# Fitting a helical minibinder to an SCP2 domain

The target, an SCP2 domain-containing protein from a bony vertebrate, presents a site where phenylalanine, isoleucine and methionine side chains lie among lysines and glutamines. A binder has to cover the nonpolar groups while leaving their polar neighbours either a partner or access to water.

Target sequence: MRRSAAGHRRSDSLGAGRDDAVRSQTGGLQSDLVFAEIGRRIRDAGQELVKKVNAVFGWEISRDGRTVREWTMDLKTGGGSLRSGASKADVIFTVSDEDFMEVVKGKLNPQKAFFSGKLKVRGNIMLSQKLEAVLKDYAKL

The starting design is a 67-residue minibinder with three helices and a short C-terminal tail.

Starting sequence: ESDFDFDAFIKEEEEMFEAGQELIKGLDPEDREKMAEKMSNLFNRMKKRLLEKNGVSFEEVMRRVPQ

In silico complex, binder last:
């Protein structure tokens, strides 16, 4: 028996449930979920992505105007990889967590985001046109 | 065998992206959003028409983008 056999706690009395603050202990970016899923897909089928993309993408995810996450998405060598942190990249995207999620959901077009300044691009800007191949099918997250 | 100059097309695309962003920087936030949408639609339409006219796919262009 691995769990408490009594498993059932009765209501602790009449306390009102005032602790409804929901907060992620890891810093709680919604984009973290997308990058985790991208990492899984690269592990499962990264060769196809490497063939399509053939580039290293850097990501700087911001909140309140500050970069709070860095990712390196290597879709150029081997079967590809995703890792936390900054490294040499062919193109680097800077975008807020909120705007990144809008792009992933298909509500914000990447090219429109670029022109409006919501998506900043350094390096080989033409590689930004491969973002759809990288980001498609994550709208459910 | 094609006369299509991929290098010139790629360079012109890069220049158009940069010029478009620079042009929009001077607008109010509200106008910037609407203009960004119009520019994106225009660039996509022009690109599609040019590639179709020359029998070139977008994949062919992206294979030629320097890494």
């Amino acid at each position: 028996m691995r769990r408490s056999a009594a498993g059932h706690r009765r209501s602790d009395s009449l306390g009102a449930g005032r602790d409804d603050a929901v907060r992620s202990q890891t810093g709680g970016l919604q984009s973290d979920l997308v990058f985790a899923e991208i990492g899984r897909r690269i592990r499962d089928a990264g060769q196809e992505l490497v063939k399509k993309v053939n580039a290293v993408f850097g990501w700087e995810i911001s909140r309140d105007g500050r970069t709070v996450r860095e990712w390196t998405m290597d879709l150029k060598t081997g079967g590809g990889s995703l890792r936390s942190g900054a490294s040499k990249a062919d193109v680097i995207f800077t975008v807020s967590d909120e705007d990144f999620m809008e792009v992933v959901k298909g509500k914000l077009n990447p090219q429109k985001a670029f022109f409006s300044g919501k998506l900043k691009v350094r390096g080989n800007i033409m590689l930004s046109q491969k973002l759809e191949a990288v980001l498609k099918d994550y709208a459910k997250l | 065998e094609s006369d299509f100059d991929f290098d010139a097309f790629i360079k012109e695309e890069e220049e158009m992206f940069e010029a478009g962003q620079e042009l929009i920087k001077g607008l109010d936030p509200e106008d910037r959003e609407k203009m960004a949408e119009k520019m994106s639609n225009l660039f996509n339409r022009m690109k599609k028409r040019l590639l179709e006219k020359n029998g070139v796919s977008f994949e062919e262009v992206m294979r030629r983008v320097p890494q």

All structures and binding outcomes described here come from computation, and none has been measured. Each trial mutates the current lead, meaning the best design so far, and is compared with it.

## The C-terminal tail

Trial 1 makes two mutations in the tail, p.Val65Ile and p.Gln67Asn, and the pair is predicted to be helpful. Like the valine it replaces, Ile65 rests on target Met126 and Leu127, but it also reaches Lys130. Gln67 lies against target Asn54, whereas the shorter Asn67 hydrogen-bonds to that residue's backbone. Binder Met62 also trades its contact with target Gln129 for a backbone hydrogen bond to Lys130. Either mutation could be seating the tail more snugly, and both are carried forward.

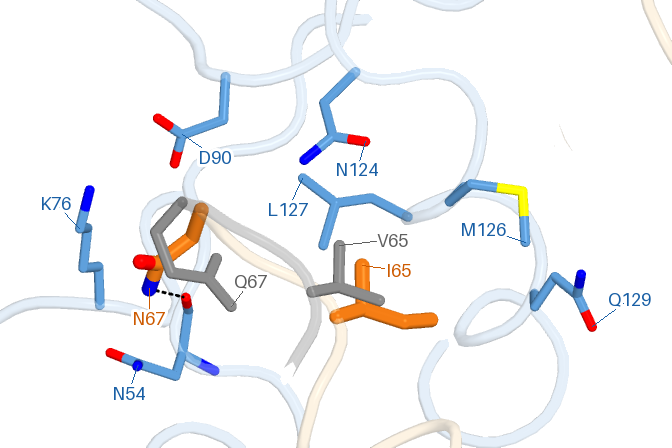
The mutations p.Val65Ile and p.Gln67Asn near target Asn54, Met126 and Leu127, with old side chains in gray, new ones in orange and target residues in blue. Here and below, any dashes link polar atoms that lie close in one sampled model; the text counts only contacts that most of the models share.

## Helix 1 and the nonpolar patch

In trial 2, p.Glu13Tyr in helix 1 is predicted to boost binding greatly. The glutamate touches only target Met126. Tyrosine keeps that contact, lies against Gln129, and hydrogen-bonds to Gln111 and Gln129. Its neighbours adjust: binder Phe17 leaves target Gln111 and Met126, and binder Gln21 meets target Phe115 but loses its hydrogen bond to the Phe114 backbone. An aromatic ring with a polar tip plausibly suits this border between methionine and amides. Tyr13 joins the current lead.

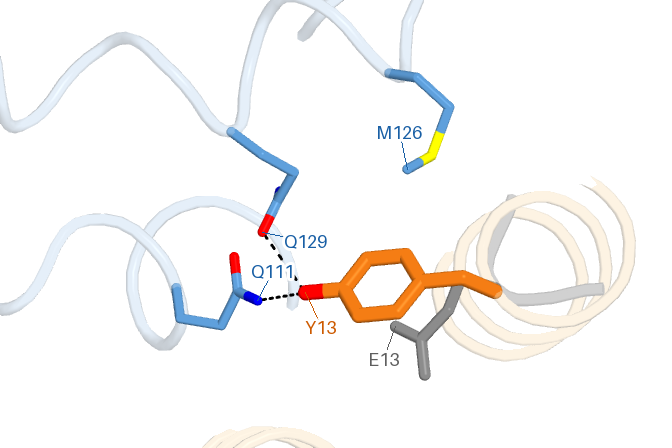
The mutation p.Glu13Tyr with target Gln111, Met126 and Gln129.

Trial 3 combines p.Glu18Ile in helix 1 with p.Phe58Tyr in helix 3, and the variant is expected to be a much weaker binder. Position 18 touches target Ile125 with either side chain. Phe58 leans on target Gln129, while Tyr58 hydrogen-bonds to its side chain and backbone. Meanwhile, binder Tyr13 loses its hold on target Gln111 and Gln129. The tyrosines may compete for Gln129, although a cost from Ile18 cannot be excluded. Neither mutation is kept.

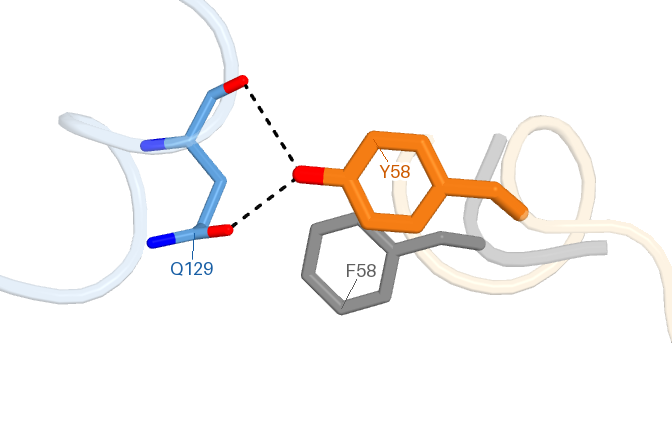
The mutation p.Phe58Tyr beside target Gln129.

With p.Phe17Leu and p.Lys25Met, both in helix 1, the trial 4 design is predicted to bind better. Leu17 covers target Phe114 and Phe115 as the larger ring does. Met25 reaches target Gly117, whereas the lysine has no lasting partner. Binder Gln21 regains its hydrogen bond to the target Phe114 backbone, and binder Tyr13 loses its hydrogen bonds but stays packed, so those bonds appear dispensable. The gain may come from a closer fit at 17, added nonpolar contact at 25, or both. This variant becomes the current lead.

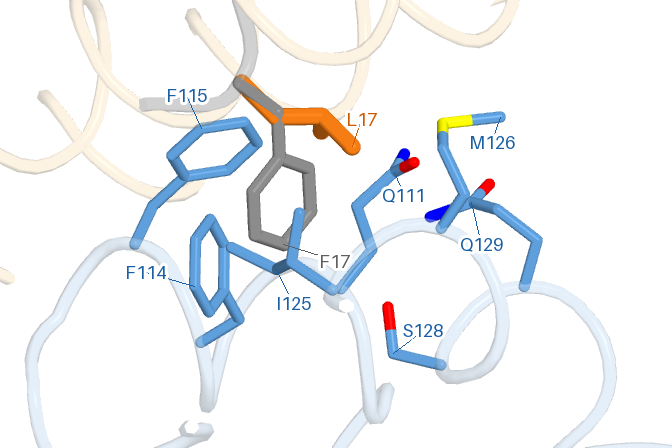
The mutation p.Phe17Leu among target residues including Phe114, Phe115 and Ile125.

Trial 5 introduces p.Gly20Asn and p.Gln21Lys in helix 1, a pair predicted to be strongly deleterious. In the current lead, Gly20 only grazes target Phe115, and Gln21 lies across Phe114 and Phe115 while bonding to the Phe114 backbone. The variant cannot be placed reliably on the target, so its contacts are unknown. Asparagine may crowd the space that glycine leaves, or lysine may bring a charge too close to a nonpolar surface. The current lead stands.

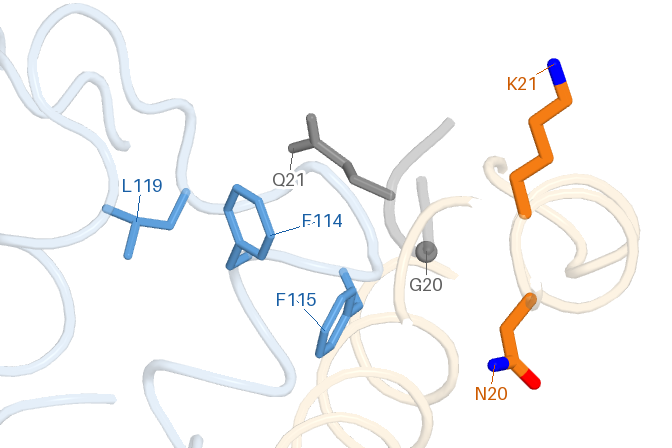
The mutations p.Gly20Asn and p.Gln21Lys, overlaid on the earlier design's pose, with target Phe114, Phe115 and Leu119.

## Helix 2 along target Gln111 and Phe115

Trial 6 pairs p.Glu33Asp with p.Phe43Leu in helix 2 and is predicted to diminish binding. Glu33 forms a salt bridge with target Lys118, which the shorter aspartate gives up, merely brushing Ser116. Leu43 keeps the phenylalanine's contact with target Phe115 and adds Gln111, but binder Leu17 slips off Phe115. Both the lost ion pair and the altered packing are plausible costs, and the mutations are dropped.

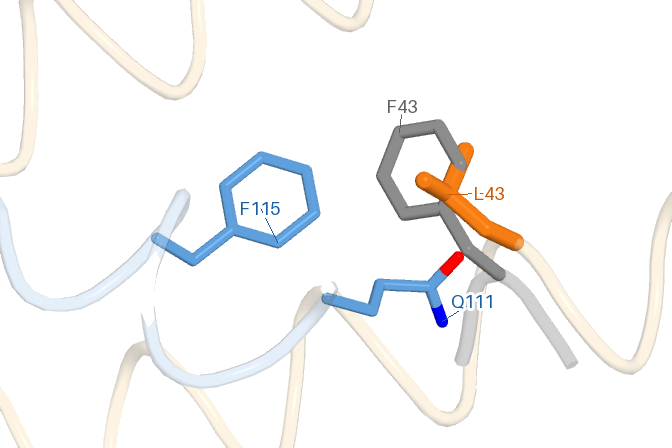
The mutation p.Phe43Leu with target Gln111 and Phe115.

In trial 7, p.Phe43Leu comes with its neighbour p.Asn44Asp, and the design is predicted to bind far worse. Leu43 again touches target Gln111 and Phe115, and Asp44 hydrogen-bonds to Gln111 just as asparagine does. Binder Lys47 gains a hydrogen bond to target Gln111, but binder Ser40 no longer packs against that residue, and binder Gln21 loses its bond to the target backbone. The disturbance thus extends to helix 1. Neither mutation is adopted.

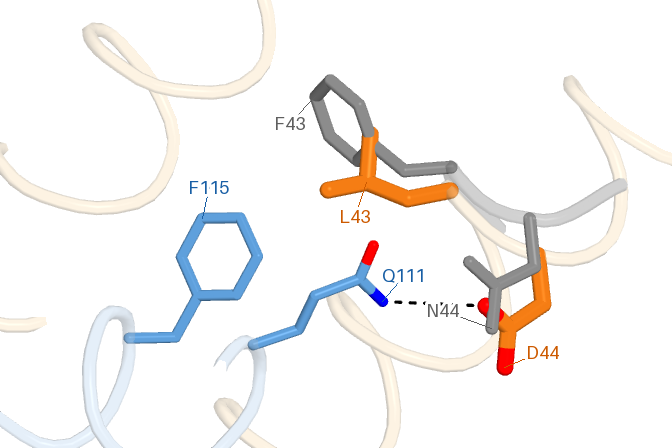
The mutations p.Phe43Leu and p.Asn44Asp facing target Gln111 and Phe115.

Trial 8 tests p.Asn44Asp alone, and it is predicted to be about neutral. Amide and carboxylate can each accept a hydrogen bond from target Gln111, and the contacts stay the same. This points to Leu43, alone or in combination with Asp44, as the source of the loss in trial 7. The aromatic ring probably fills the space beside target Phe115 better. The current lead retains Asn44.

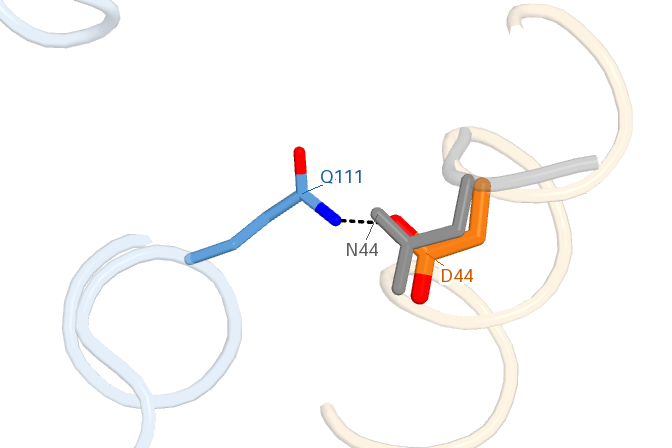
The mutation p.Asn44Asp beside target Gln111.

## Around target Phe115 and Gln129

Trial 9 brings p.Tyr13Arg in helix 1 together with p.Ala36Met in helix 2, and the combination is predicted to be very harmful. In the current lead, Tyr13 covers target Met126 and Gln129, and the small Ala36 sits against target Phe115 and Ser116. No trustworthy arrangement emerges for the variant. Methionine may be too bulky where the helix approaches so closely, but its effect cannot be separated from the loss of the tyrosine. Both mutations are discarded.

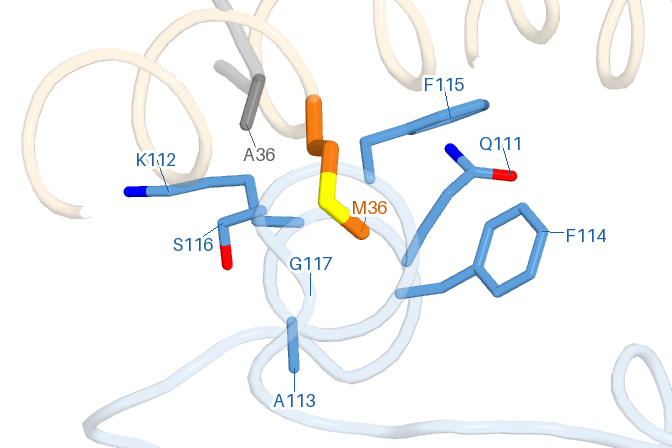
The mutation p.Ala36Met, overlaid on the earlier design's pose, with the target stretch from Gln111 to Gly117.

For trial 10, p.Ile24Glu in helix 1 and p.Phe58Gln in helix 3 give what is expected to be a far weaker binder. The binder shifts on the target. Ile24 lies on target Phe115, but Glu24 instead touches Met126 and hydrogen-bonds to Asn124. Gln58 loses the phenylalanine's contact with target Gln129 and finds no stable replacement, and binder Leu17 moves from target Phe114 and Phe115 to Met126. Making these nonpolar positions polar probably removes packing that holds the helices in register. The current lead is unchanged.

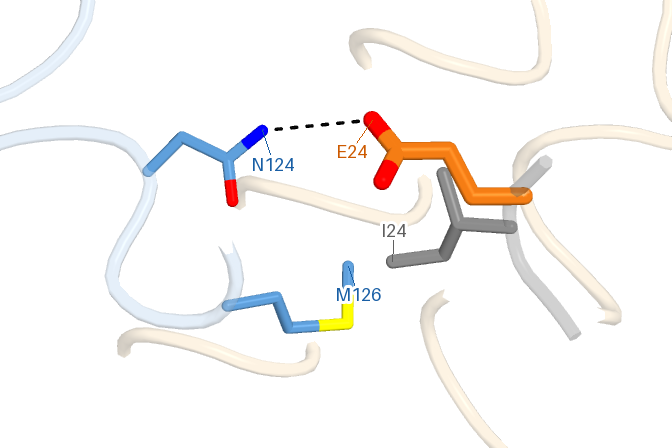
The mutation p.Ile24Glu with target Asn124 and Met126, the old binder being overlaid on the new pose.

## The flanks of the interface

Trial 11 makes p.Glu14Leu in helix 1 and p.Asn67Glu in the tail, which together are predicted to be deleterious. Leu14 touches target Ile125 and Met126, as the glutamate does. In the current lead, Asn67 hydrogen-bonds to target Asp90 as well as the Asn54 backbone. Glu67 exchanges these for a bond to the Asn54 side chain and a salt bridge with target Lys76. An acid near Asp90 may be unfavorable despite the new ion pair, though position 14 could also be responsible. Neither mutation is carried forward.

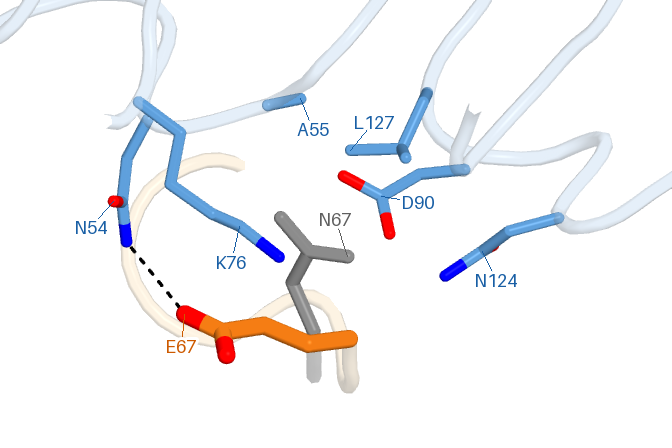
The mutation p.Asn67Glu among target residues including Asn54, Lys76 and Asp90.

The helix 2 mutations of trial 12, p.Glu37Arg and p.Asn44Phe, are predicted to diminish binding. Arg37 still lies against target Lys112, but now places like charges together. Phe44 cannot make the asparagine's hydrogen bond and hardly reaches target Gln111. Binder Ser40 also loses its hydrogen bonds to Gln111, turning to target Asn109. Charge repulsion and the loss of partners for Gln111 could each contribute, and the pair is set aside.

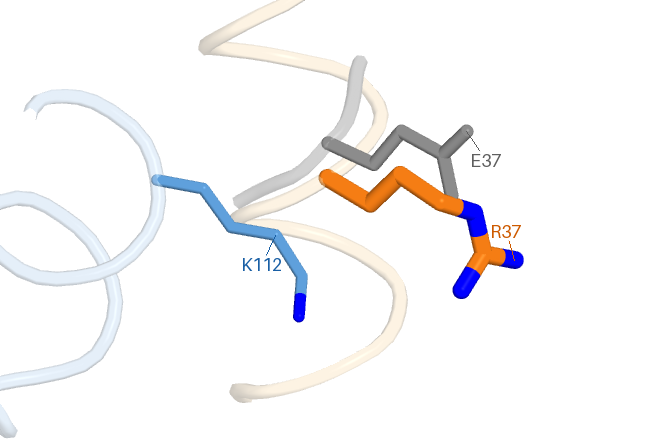
The mutation p.Glu37Arg next to target Lys112.

Trial 13 consists of p.Asp31Glu in helix 2, and the variant is predicted to bind worse. Neither side chain makes sustained contact with the target. Elsewhere, binder Leu17 loses target Phe115, while binder Tyr13 gains a hydrogen bond to target Gln129 and binder Arg32 meets target Ser116. These contacts do not clearly explain the result. Asp31 stays.

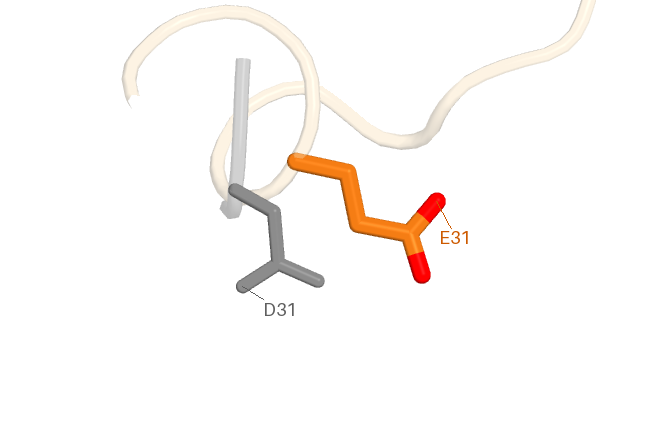
The mutation p.Asp31Glu, with no target residue near enough to be drawn.

In trial 14, p.Tyr13Arg in helix 1 and p.Glu37Ile in helix 2 are together predicted to be harmful. Arg13 stays on target Met126 and hydrogen-bonds to Gln111 and Gln129, but lacks the ring's packing against Gln129. Ile37 touches target Lys112 without the glutamate's complementary charge, and binder Leu17 loses target Phe114. The added hydrogen bonds apparently do not offset these changes, so the current lead remains. The loss is milder than in trial 9, which suggests that Met36 carries a cost there.

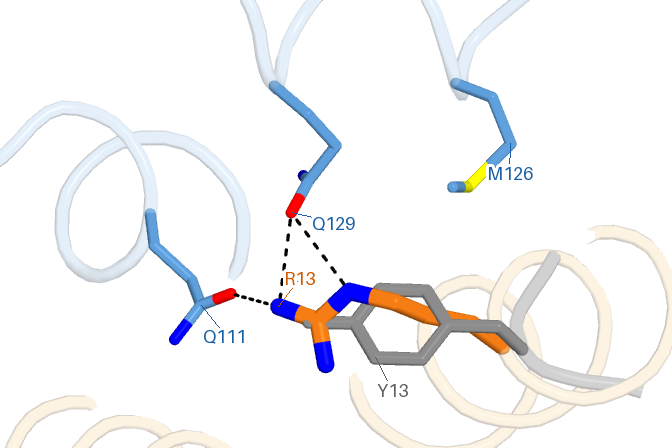
The mutation p.Tyr13Arg with target Gln111, Met126 and Gln129.

With p.Glu14Ile alone in helix 1, the trial 15 design is expected to be a weaker binder. Position 14 still rests on target Ile125 and Met126. Binder Tyr13 comes away from target Gln129, and binder Ser40 gains target Phe115. Neither isoleucine here nor leucine in trial 11 finds a new partner. Glutamate may already supply enough packing through its methylene groups while keeping its charged end in water. Glu14 is retained.

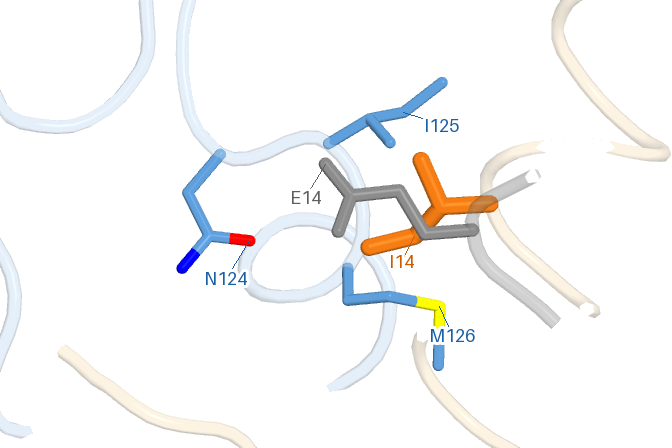
The mutation p.Glu14Ile beside target Asn124, Ile125 and Met126.

Trial 16 combines p.Gln21Asp in helix 1 with p.Glu37Lys in helix 2 and is predicted to diminish binding sharply. The binder takes up a different pose. Asp21 gives up the glutamine's contacts with target Phe114 and Phe115 and only skims Met126 and Gln129, while Lys37 leaves target Lys112 and has no regular partner. Aspartate is shorter than glutamine and lacks its hydrogen-bond donor, and lysine would face a like charge, so either could unsettle the original arrangement. Neither is kept.

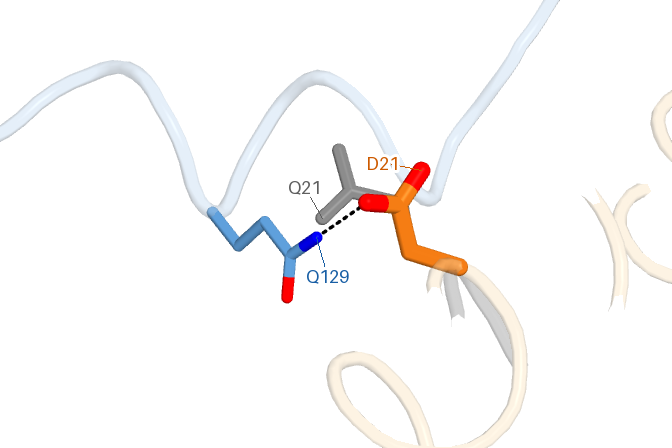
The mutation p.Gln21Asp with target Gln129, the old binder being overlaid on the new pose.

## The interface as a whole

The best design overall comes from trial 4 and carries p.Glu13Tyr, p.Phe17Leu, p.Lys25Met, p.Val65Ile and p.Gln67Asn. It is predicted to bind far better than the starting design, and its interface is modelled with confidence.

Final sequence: ESDFDFDAFIKEYEEMLEAGQELIMGLDPEDREKMAEKMSNLFNRMKKRLLEKNGVSFEEVMRRIPN

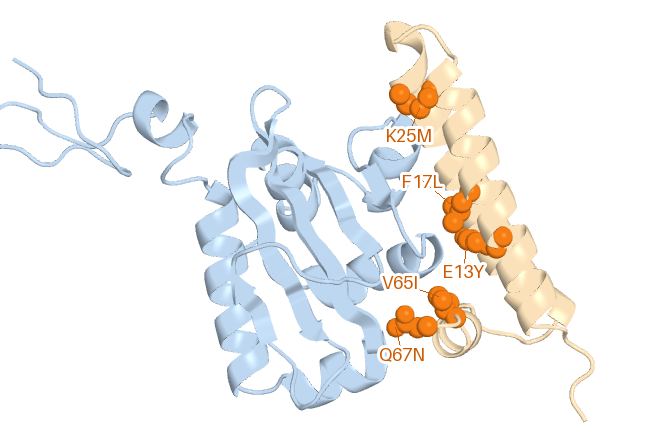
The whole final complex, with the target in pale blue, the binder in pale orange and side chains that differ from the start as orange spheres.

The predictions favor a binder that surrounds target Phe115 with nonpolar side chains, here Leu17, Ile24, Ala36, Met39 and Phe43, and covers target Met126 with Ile10, Tyr13, Glu14 and Ile65. Tyrosine at 13 is the only gain traced to a single mutation. The other gains come in pairs, including methionine at 25 and a short amide at 67.

Around this core, the favored binder offers glutamine at 21 to the target Phe114 backbone, serine at 40 and asparagine or aspartate at 44 to target Gln111, and glutamates at 33 and 37 to target Lys118 and Lys112. Single mutations also support keeping binder Glu14 and Asp31.

On the less certain evidence of paired mutations, the predictions disfavor added bulk at binder positions 20 and 36, charge at 21 and 24, leucine at 43, a positive side chain at 13 or 37, and more polar replacements for Phe58. They generally favor preserving the packing over trading it for a new hydrogen bond or salt bridge.